The target is a reverse transcriptase domain-containing protein from Pseudomonas, possibly just one domain of it. Its site runs from a helix through a short loop onto neighbouring strands.

Target sequence: MTSFYLRGVQTIPCMSIFAEEFLPKISCFNSLTRDLRKASIEVKHLVFLDNKIFIDPSSVRQLQREFGQELRGIRYSTEGRVTRNTVTIREVDVVWLTQVKEQDQ

Starting binder, an antibody Fv: VH: EVQLVESGAEVKKPGSSVKVSCKASGDIYSSLDISWVRQAPGQGLEWMGGIVTLFDATNYAQKFQGRVTITADESTSTAYMELSSLRSEDTAVYYCARHRYVDVGGGYSESGGLVWGQGTTVTVSS VL: QSALTQPASVSGSLGQSVTISCTGSSSDVGRLYGLSWYQQHPGKAPNLMIYDTNRASGVSNRFSGSKSGNTASLTISGLQAEDEADYYCSSLPNIWIYVFGGGTKLTVL

The target's helix presents Val60, Arg61, Gln64, Gly68 and Gln69, its loop Leu71 to Ile74, and its strands Arg75, Tyr76, Ser77, Asn85, Val87 and Trp96. Binder residues carry H: or L: for the heavy or light chain and are numbered sequentially along each; residues without a prefix are the target's. All structures and binding outcomes here come from computation, not measurement.

Q: What happens to binding if we go with L:Asn94 to Phe and L:Ile95 to Trp, both in CDR-L3?

A: Predicted binding gets weaker than the starting design's. L:Asn94 only grazes the target, but L:Ile95 lies along the loop from Leu71 to Ile74 and shares a backbone hydrogen bond with Leu71. With both swaps, the binder cannot be placed reliably. Crowding is plausible, though neither swap can be blamed alone. The starting design remains the current lead.

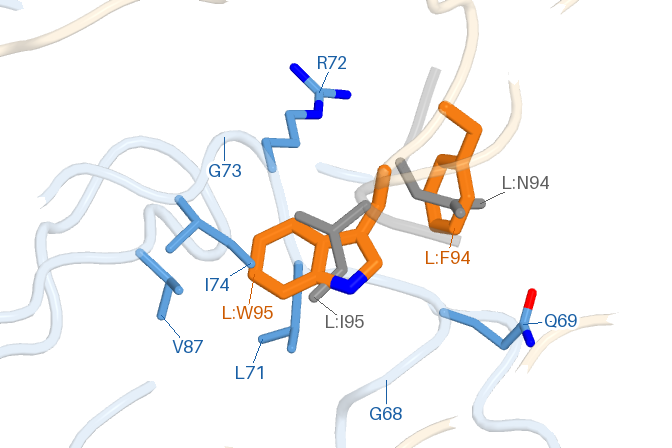
L:Asn94 to Phe and L:Ile95 to Trp near Gln69, Leu71, Arg72 and Ile74, with old side chains gray, new ones orange and target residues blue. The close-ups each come from a single predicted structure, whose polar contacts are dashed; only those that persist from model to model count as bonds in the text.

Q: What consequence does H:Ser109 to Tyr, in CDR-H3, have for binding?

A: Essentially none is predicted. The serine has no stable partner, whereas the tyrosine rests against Tyr76 and pairs with its backbone. Extra contacts need not mean a better design, and the swap is not kept.

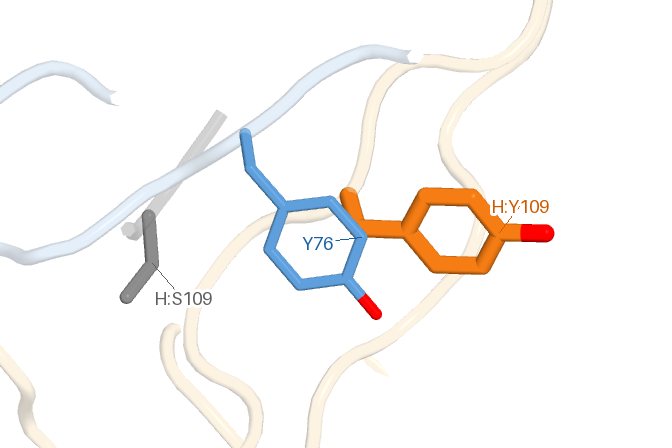
H:Ser109 to Tyr beside Tyr76, with the old binder overlaid on the new pose.

Q: Does L:Ile95 to Leu, on its own, leave the target bound more firmly than the current lead does?

A: No, less firmly, by prediction. Isoleucine's fit along the target loop gives way to an uncertain binding arrangement. Leucine is the same size but branches farther from the backbone, which suggests that shape matters here as well as hydrophobicity. Isoleucine stays.

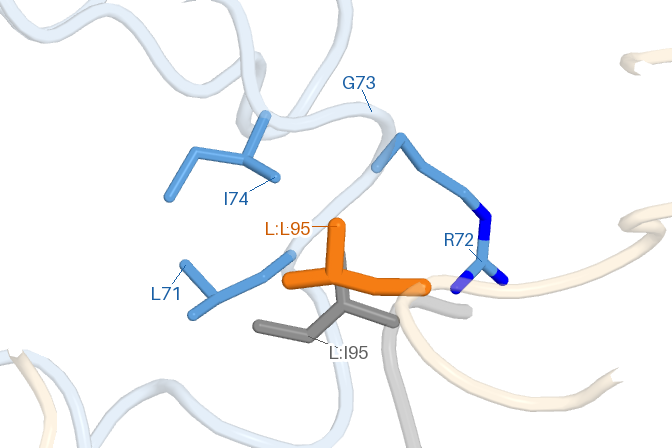
L:Ile95 to Leu beside Leu71, Arg72, Gly73 and Ile74.

Q: Is H:Val52 to Phe, in CDR-H2, favourable or unfavourable for binding?

A: Strongly favourable in the prediction. Valine hardly reaches Ile74, while the longer phenylalanine packs against it, probably filling a hydrophobic gap. Elsewhere, L:Asn94 gains packing and a hydrogen bond with Gln69, while H:Asp33 loses its hydrogen bond to Tyr76 and L:Trp96 its packing against Gly68. This variant becomes the current lead.

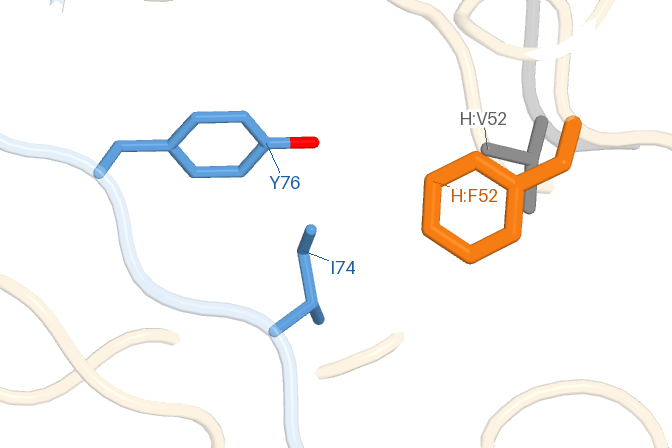
H:Val52 to Phe with Ile74 and Tyr76.

Q: Gain, loss or no change from H:His99 to Lys, in CDR-H3?

A: A predicted gain. Both residues touch Ile74, so the explanation may lie farther along CDR-H3: H:Tyr108 now pairs backbones with Tyr76, and H:Glu110 meets Gly73 and hydrogen-bonds to its backbone. The flexible lysine may let this loop settle better, although L:Asn94 loses its hydrogen bond to Gln69. The swap is carried forward.

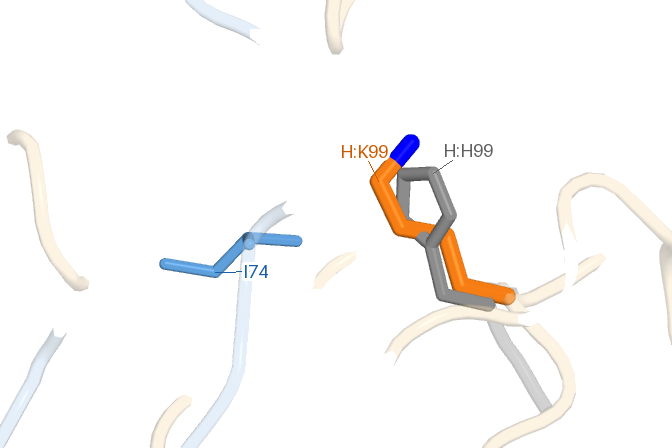
H:His99 to Lys beside Ile74.

Q: What happens to binding with L:Tyr33 to Ala, in CDR-L1?

A: It is expected to weaken. Tyrosine lies against Arg72, and an aromatic ring offers a good surface for an arginine. Alanine makes no lasting contact, presumably because it is too short. The current lead keeps tyrosine.

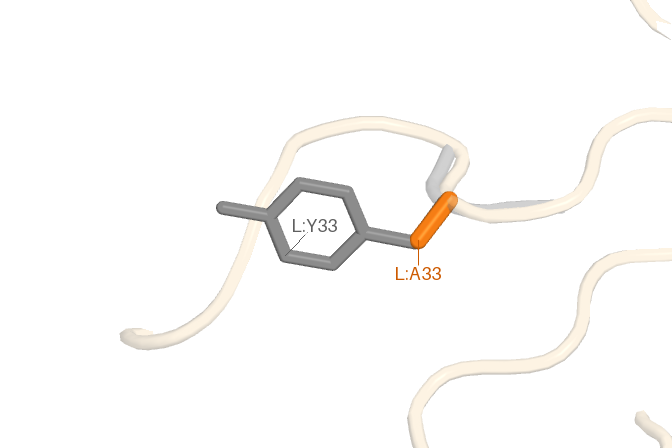
L:Tyr33 to Ala, with the old binder overlaid on the new pose and no target residue near enough to draw.

Q: What consequence do H:Phe52 to Asp and H:Leu54 to Ala have together?

A: Modelled binding becomes weaker. H:Phe52 covers Ile74, and H:Leu54 touches Tyr76 and Trp96; neither replacement keeps a steady hold on the target. A small charged group and a methyl seem poor partners for this hydrophobic surface, though the trial cannot divide the cost between them. Both swaps are dropped.

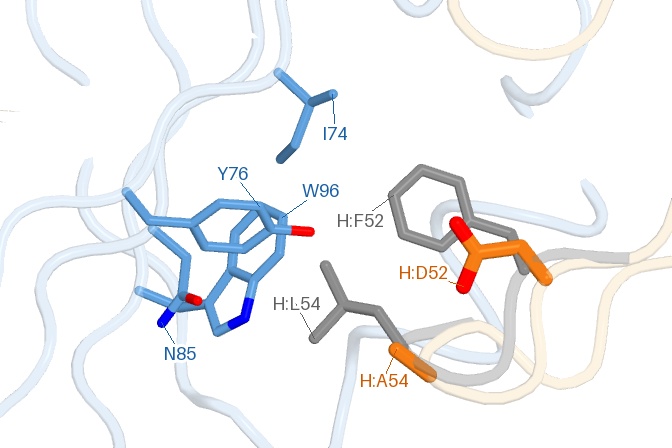
H:Phe52 to Asp and H:Leu54 to Ala with Ile74, Tyr76, Asn85 and Trp96.

Q: Is the target held more firmly after H:Ser109 to Asp?

A: No, about as firmly, by prediction. In the current lead the serine touches Arg75, and aspartate does likewise without forming a salt bridge. Around Arg72, a new salt bridge from L:Asp28 may be offset by the nearby positive charge of L:Arg31 and the loss of L:Tyr33 packing. Serine stays.

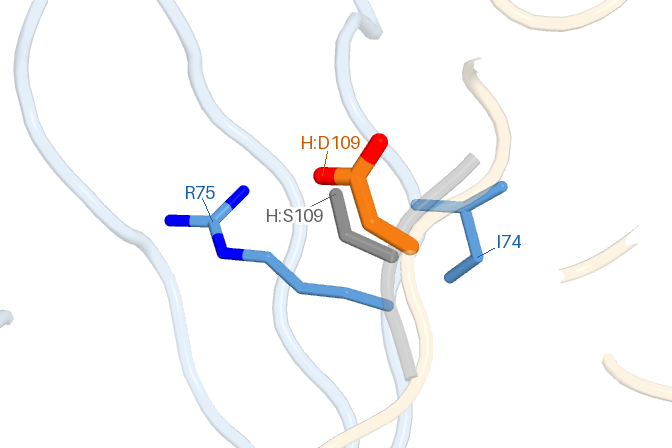
H:Ser109 to Asp near Ile74 and Arg75.

Q: Is H:Tyr108 to Asn, in CDR-H3, favourable or unfavourable?

A: Unfavourable, as computed. Tyrosine's backbone bond with Tyr76 gives way to a hydrogen bond from asparagine to Ser77. H:Ser109 takes over the Tyr76 pairing, and H:Glu110 loses its bond to Gly73. This suggests that CDR-H3 slips into a less useful alignment, so a side chain can matter even when the backbone makes the contact. The swap is set aside.

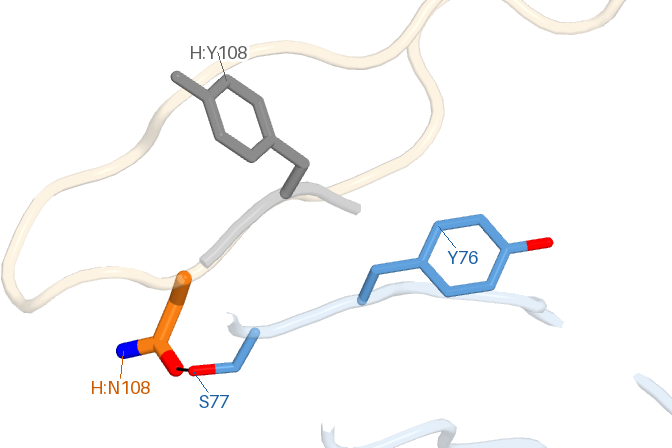
H:Tyr108 to Asn near Tyr76 and Ser77, with the old binder overlaid on the new pose.

Q: Gain, loss or no change from L:Tyr33 to Pro?

A: A predicted loss. Proline still touches Arg72, but CDR-H3 rearranges: the Tyr76 pairing again passes from H:Tyr108 to H:Ser109, and H:Glu110 loses its bond to Gly73. Compact, rigid proline may support the neighbouring loop less well than tyrosine does. The current lead stands.

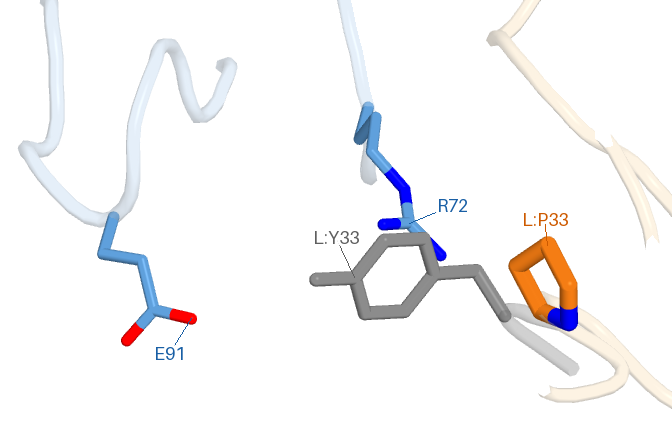
L:Tyr33 to Pro with Arg72 and Glu91.

Q: What happens to binding if we go with L:Asn94 to Asp?

A: Predicted binding gets much weaker. In this comparison both residues rest against Gln69 and hydrogen-bond to its backbone, so the local contacts do not explain the drop. Farther away, H:Glu110 lets go of Gly73 and H:Ser109 of Arg75. Partly burying a negative charge could be costly, but that is conjecture. Asparagine stays.

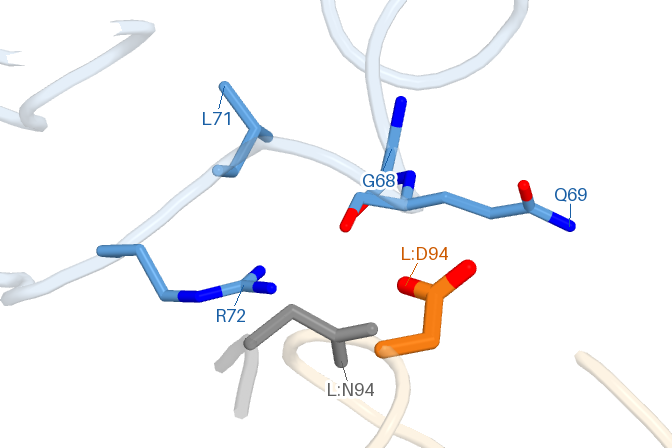
L:Asn94 to Asp among Gly68, Gln69, Leu71 and Arg72.

Q: What consequence does H:Leu54 to Phe, in CDR-H2, have for binding?

A: It becomes weaker in the model. Leucine touches both Tyr76 and Trp96, whereas phenylalanine keeps only Trp96, and neighbouring H:Phe55 trades Leu71 for Ile74. The ring apparently fits this spot less well, even though one helps at H:52. Leucine is retained.

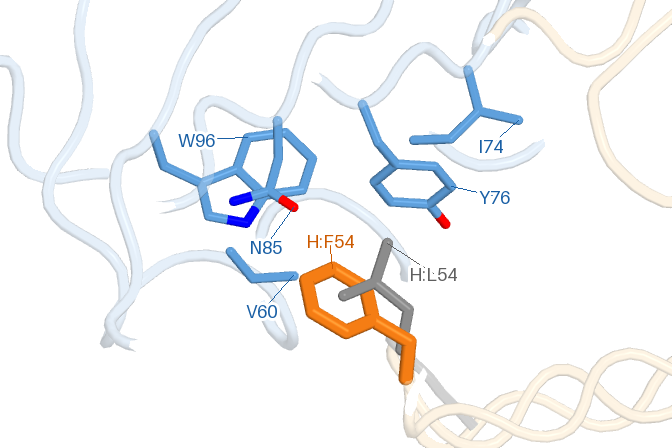
H:Leu54 to Phe with Val60, Ile74, Tyr76, Asn85 and Trp96.

Q: Does L:Pro93 to Leu, in CDR-L3, leave the target bound more firmly?

A: Yes, more firmly, by prediction. In the current lead, proline only brushes Arg72; leucine hydrogen-bonds to it through its own backbone. L:Arg31 also packs against Arg72, despite their like charges. The benefit may come from releasing proline's constraint on the backbone more than from the new side chain. The swap joins the current lead.

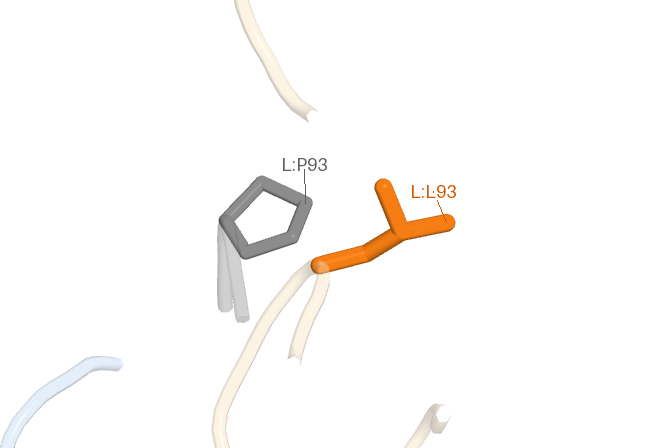
L:Pro93 to Leu, with no target residue near enough to draw.

Q: Are H:Tyr108 to Gly and L:Trp96 to Leu, taken together, favourable or unfavourable?

A: Strongly unfavourable, as modelled. Glycine gives up tyrosine's packing and backbone bond with Tyr76, the pairing moves to H:Ser109, and H:Glu110 leaves Gly73. In CDR-L3, tryptophan spans Gln64, Gly68 and Leu71, while leucine reaches only Gln64. Either loss could matter, and neither swap is kept.

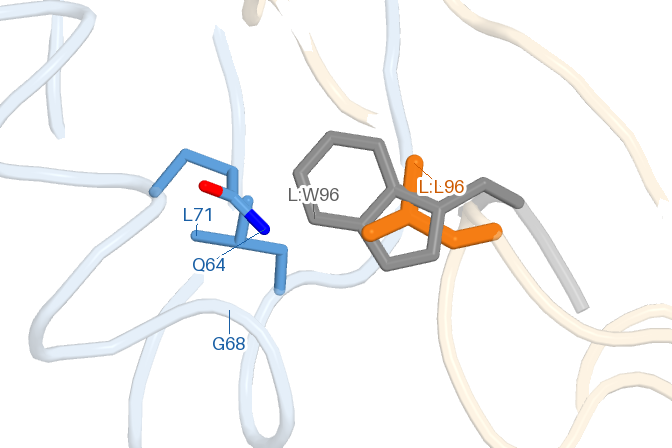
L:Trp96 to Leu beside Gln64, Gly68 and Leu71.

Q: Gain, loss or no change from H:Glu110 to Val with L:Tyr33 to Glu?

A: A large predicted loss. H:Glu110 hydrogen-bonds to the backbones of Gly73 and Ile74, and nonpolar valine retains only packing against Ile74. L:Glu33 forms a salt bridge with Arg72 but lacks tyrosine's bond to Gly73, and L:Leu93 loses its bond to Arg72. The new charge pair apparently cannot repay the lost hydrogen bonds. This trial alone cannot separate the swaps, and the current lead stands.

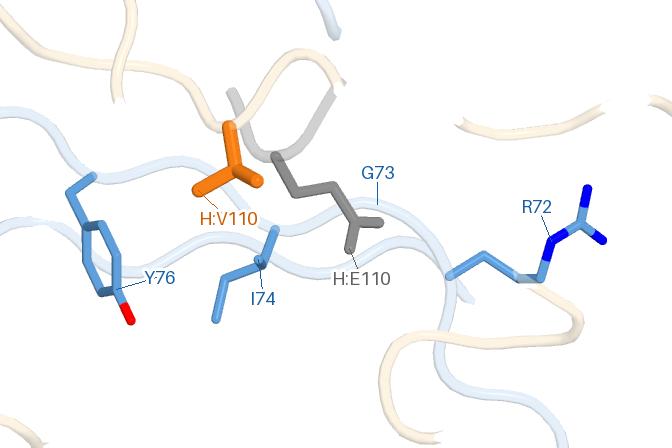
H:Glu110 to Val with Arg72, Gly73, Ile74 and Tyr76.

Q: What happens to binding with L:Ile95 to Val and L:Trp96 to Phe?

A: It is predicted to improve. Valine preserves the backbone bond with Leu71 and the packing against Leu71, Arg72 and Ile74, while phenylalanine still spans Gln64, Gly68 and Leu71. H:Phe55 now reaches Val87, and the backbone of H:Asp56 bonds to Gln64. Smaller side chains of similar shape may let CDR-H2 sit closer, though the credit belongs to the pair. Both are carried forward.

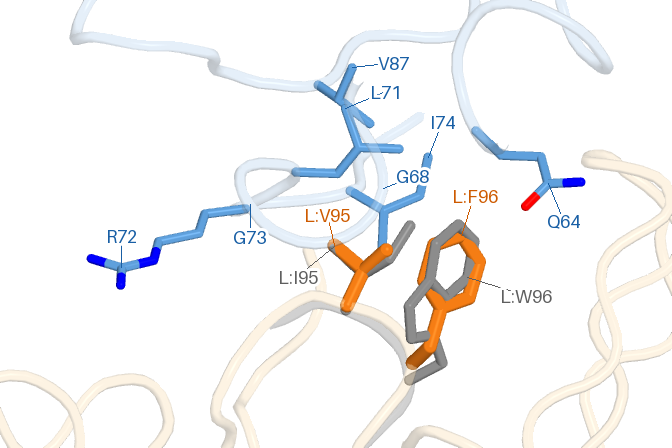
L:Ile95 to Val and L:Trp96 to Phe near Gln64, Gly68, Leu71, Arg72, Ile74 and Val87.

Q: What consequence does L:Tyr33 to Glu have by itself?

A: Predicted binding is about unchanged. Glutamate keeps the packing against Arg72, here without a salt bridge, and loses the hydrogen bond to Gly73. This tolerance points to H:Glu110 to Val as the likelier cause of the earlier paired loss, although the current lead has changed since then. Tyrosine stays.

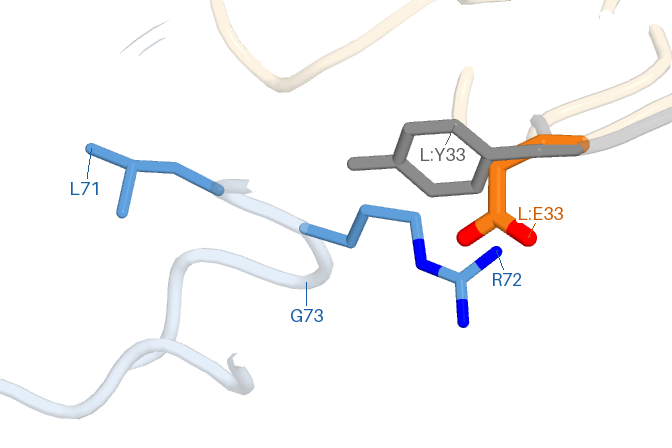
L:Tyr33 to Glu beside Leu71, Arg72 and Gly73.

The best design of the series combines H:Val52 to Phe, H:His99 to Lys, L:Pro93 to Leu, L:Ile95 to Val and L:Trp96 to Phe. It is predicted to bind far better than the start, and its interface is modelled with confidence.

Its sequence: VH: EVQLVESGAEVKKPGSSVKVSCKASGDIYSSLDISWVRQAPGQGLEWMGGIFTLFDATNYAQKFQGRVTITADESTSTAYMELSSLRSEDTAVYYCARKRYVDVGGGYSESGGLVWGQGTTVTVSS VL: QSALTQPASVSGSLGQSVTISCTGSSSDVGRLYGLSWYQQHPGKAPNLMIYDTNRASGVSNRFSGSKSGNTASLTISGLQAEDEADYYCSSLLNVFIYVFGGGTKLTVL

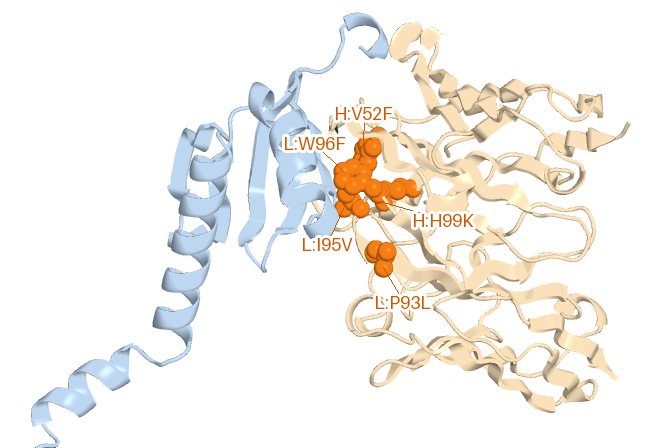
The whole final complex, with the target pale blue, the binder pale orange and the side chains that differ from the start as orange spheres.

So what does this target want from a binder? The predictions favour well-fitted hydrophobic cover over Leu71, Ile74 and Trp96. That means an aromatic ring at H:52 and leucine at H:54, alongside H:Phe55, which makes broad contact but is never varied. Lysine is preferred to histidine at H:99. In CDR-L3, they favour a β-branched residue at L:95 and an aromatic at L:96, best as valine with phenylalanine, plus leucine over proline at L:93 and neutral asparagine at L:94.

They also favour hydrogen bonds to the target's backbone from Leu71 to Tyr76, supplied by L:Val95, H:Glu110 and H:Tyr108. H:Asp56 adds a salt bridge to Arg61, whose worth is untested. Beside Arg72, L:33 accepts tyrosine or glutamate but fares worse with alanine or proline, while H:109 tolerates serine, tyrosine and aspartate alike.

The predictions argue against leucine at L:95, a ring at H:54, a negative charge at L:94, stripping the hydrophobic side chains from CDR-H2, and swaps that shift the Tyr76 pairing away from H:Tyr108 or undo the hydrogen bonds of H:Glu110.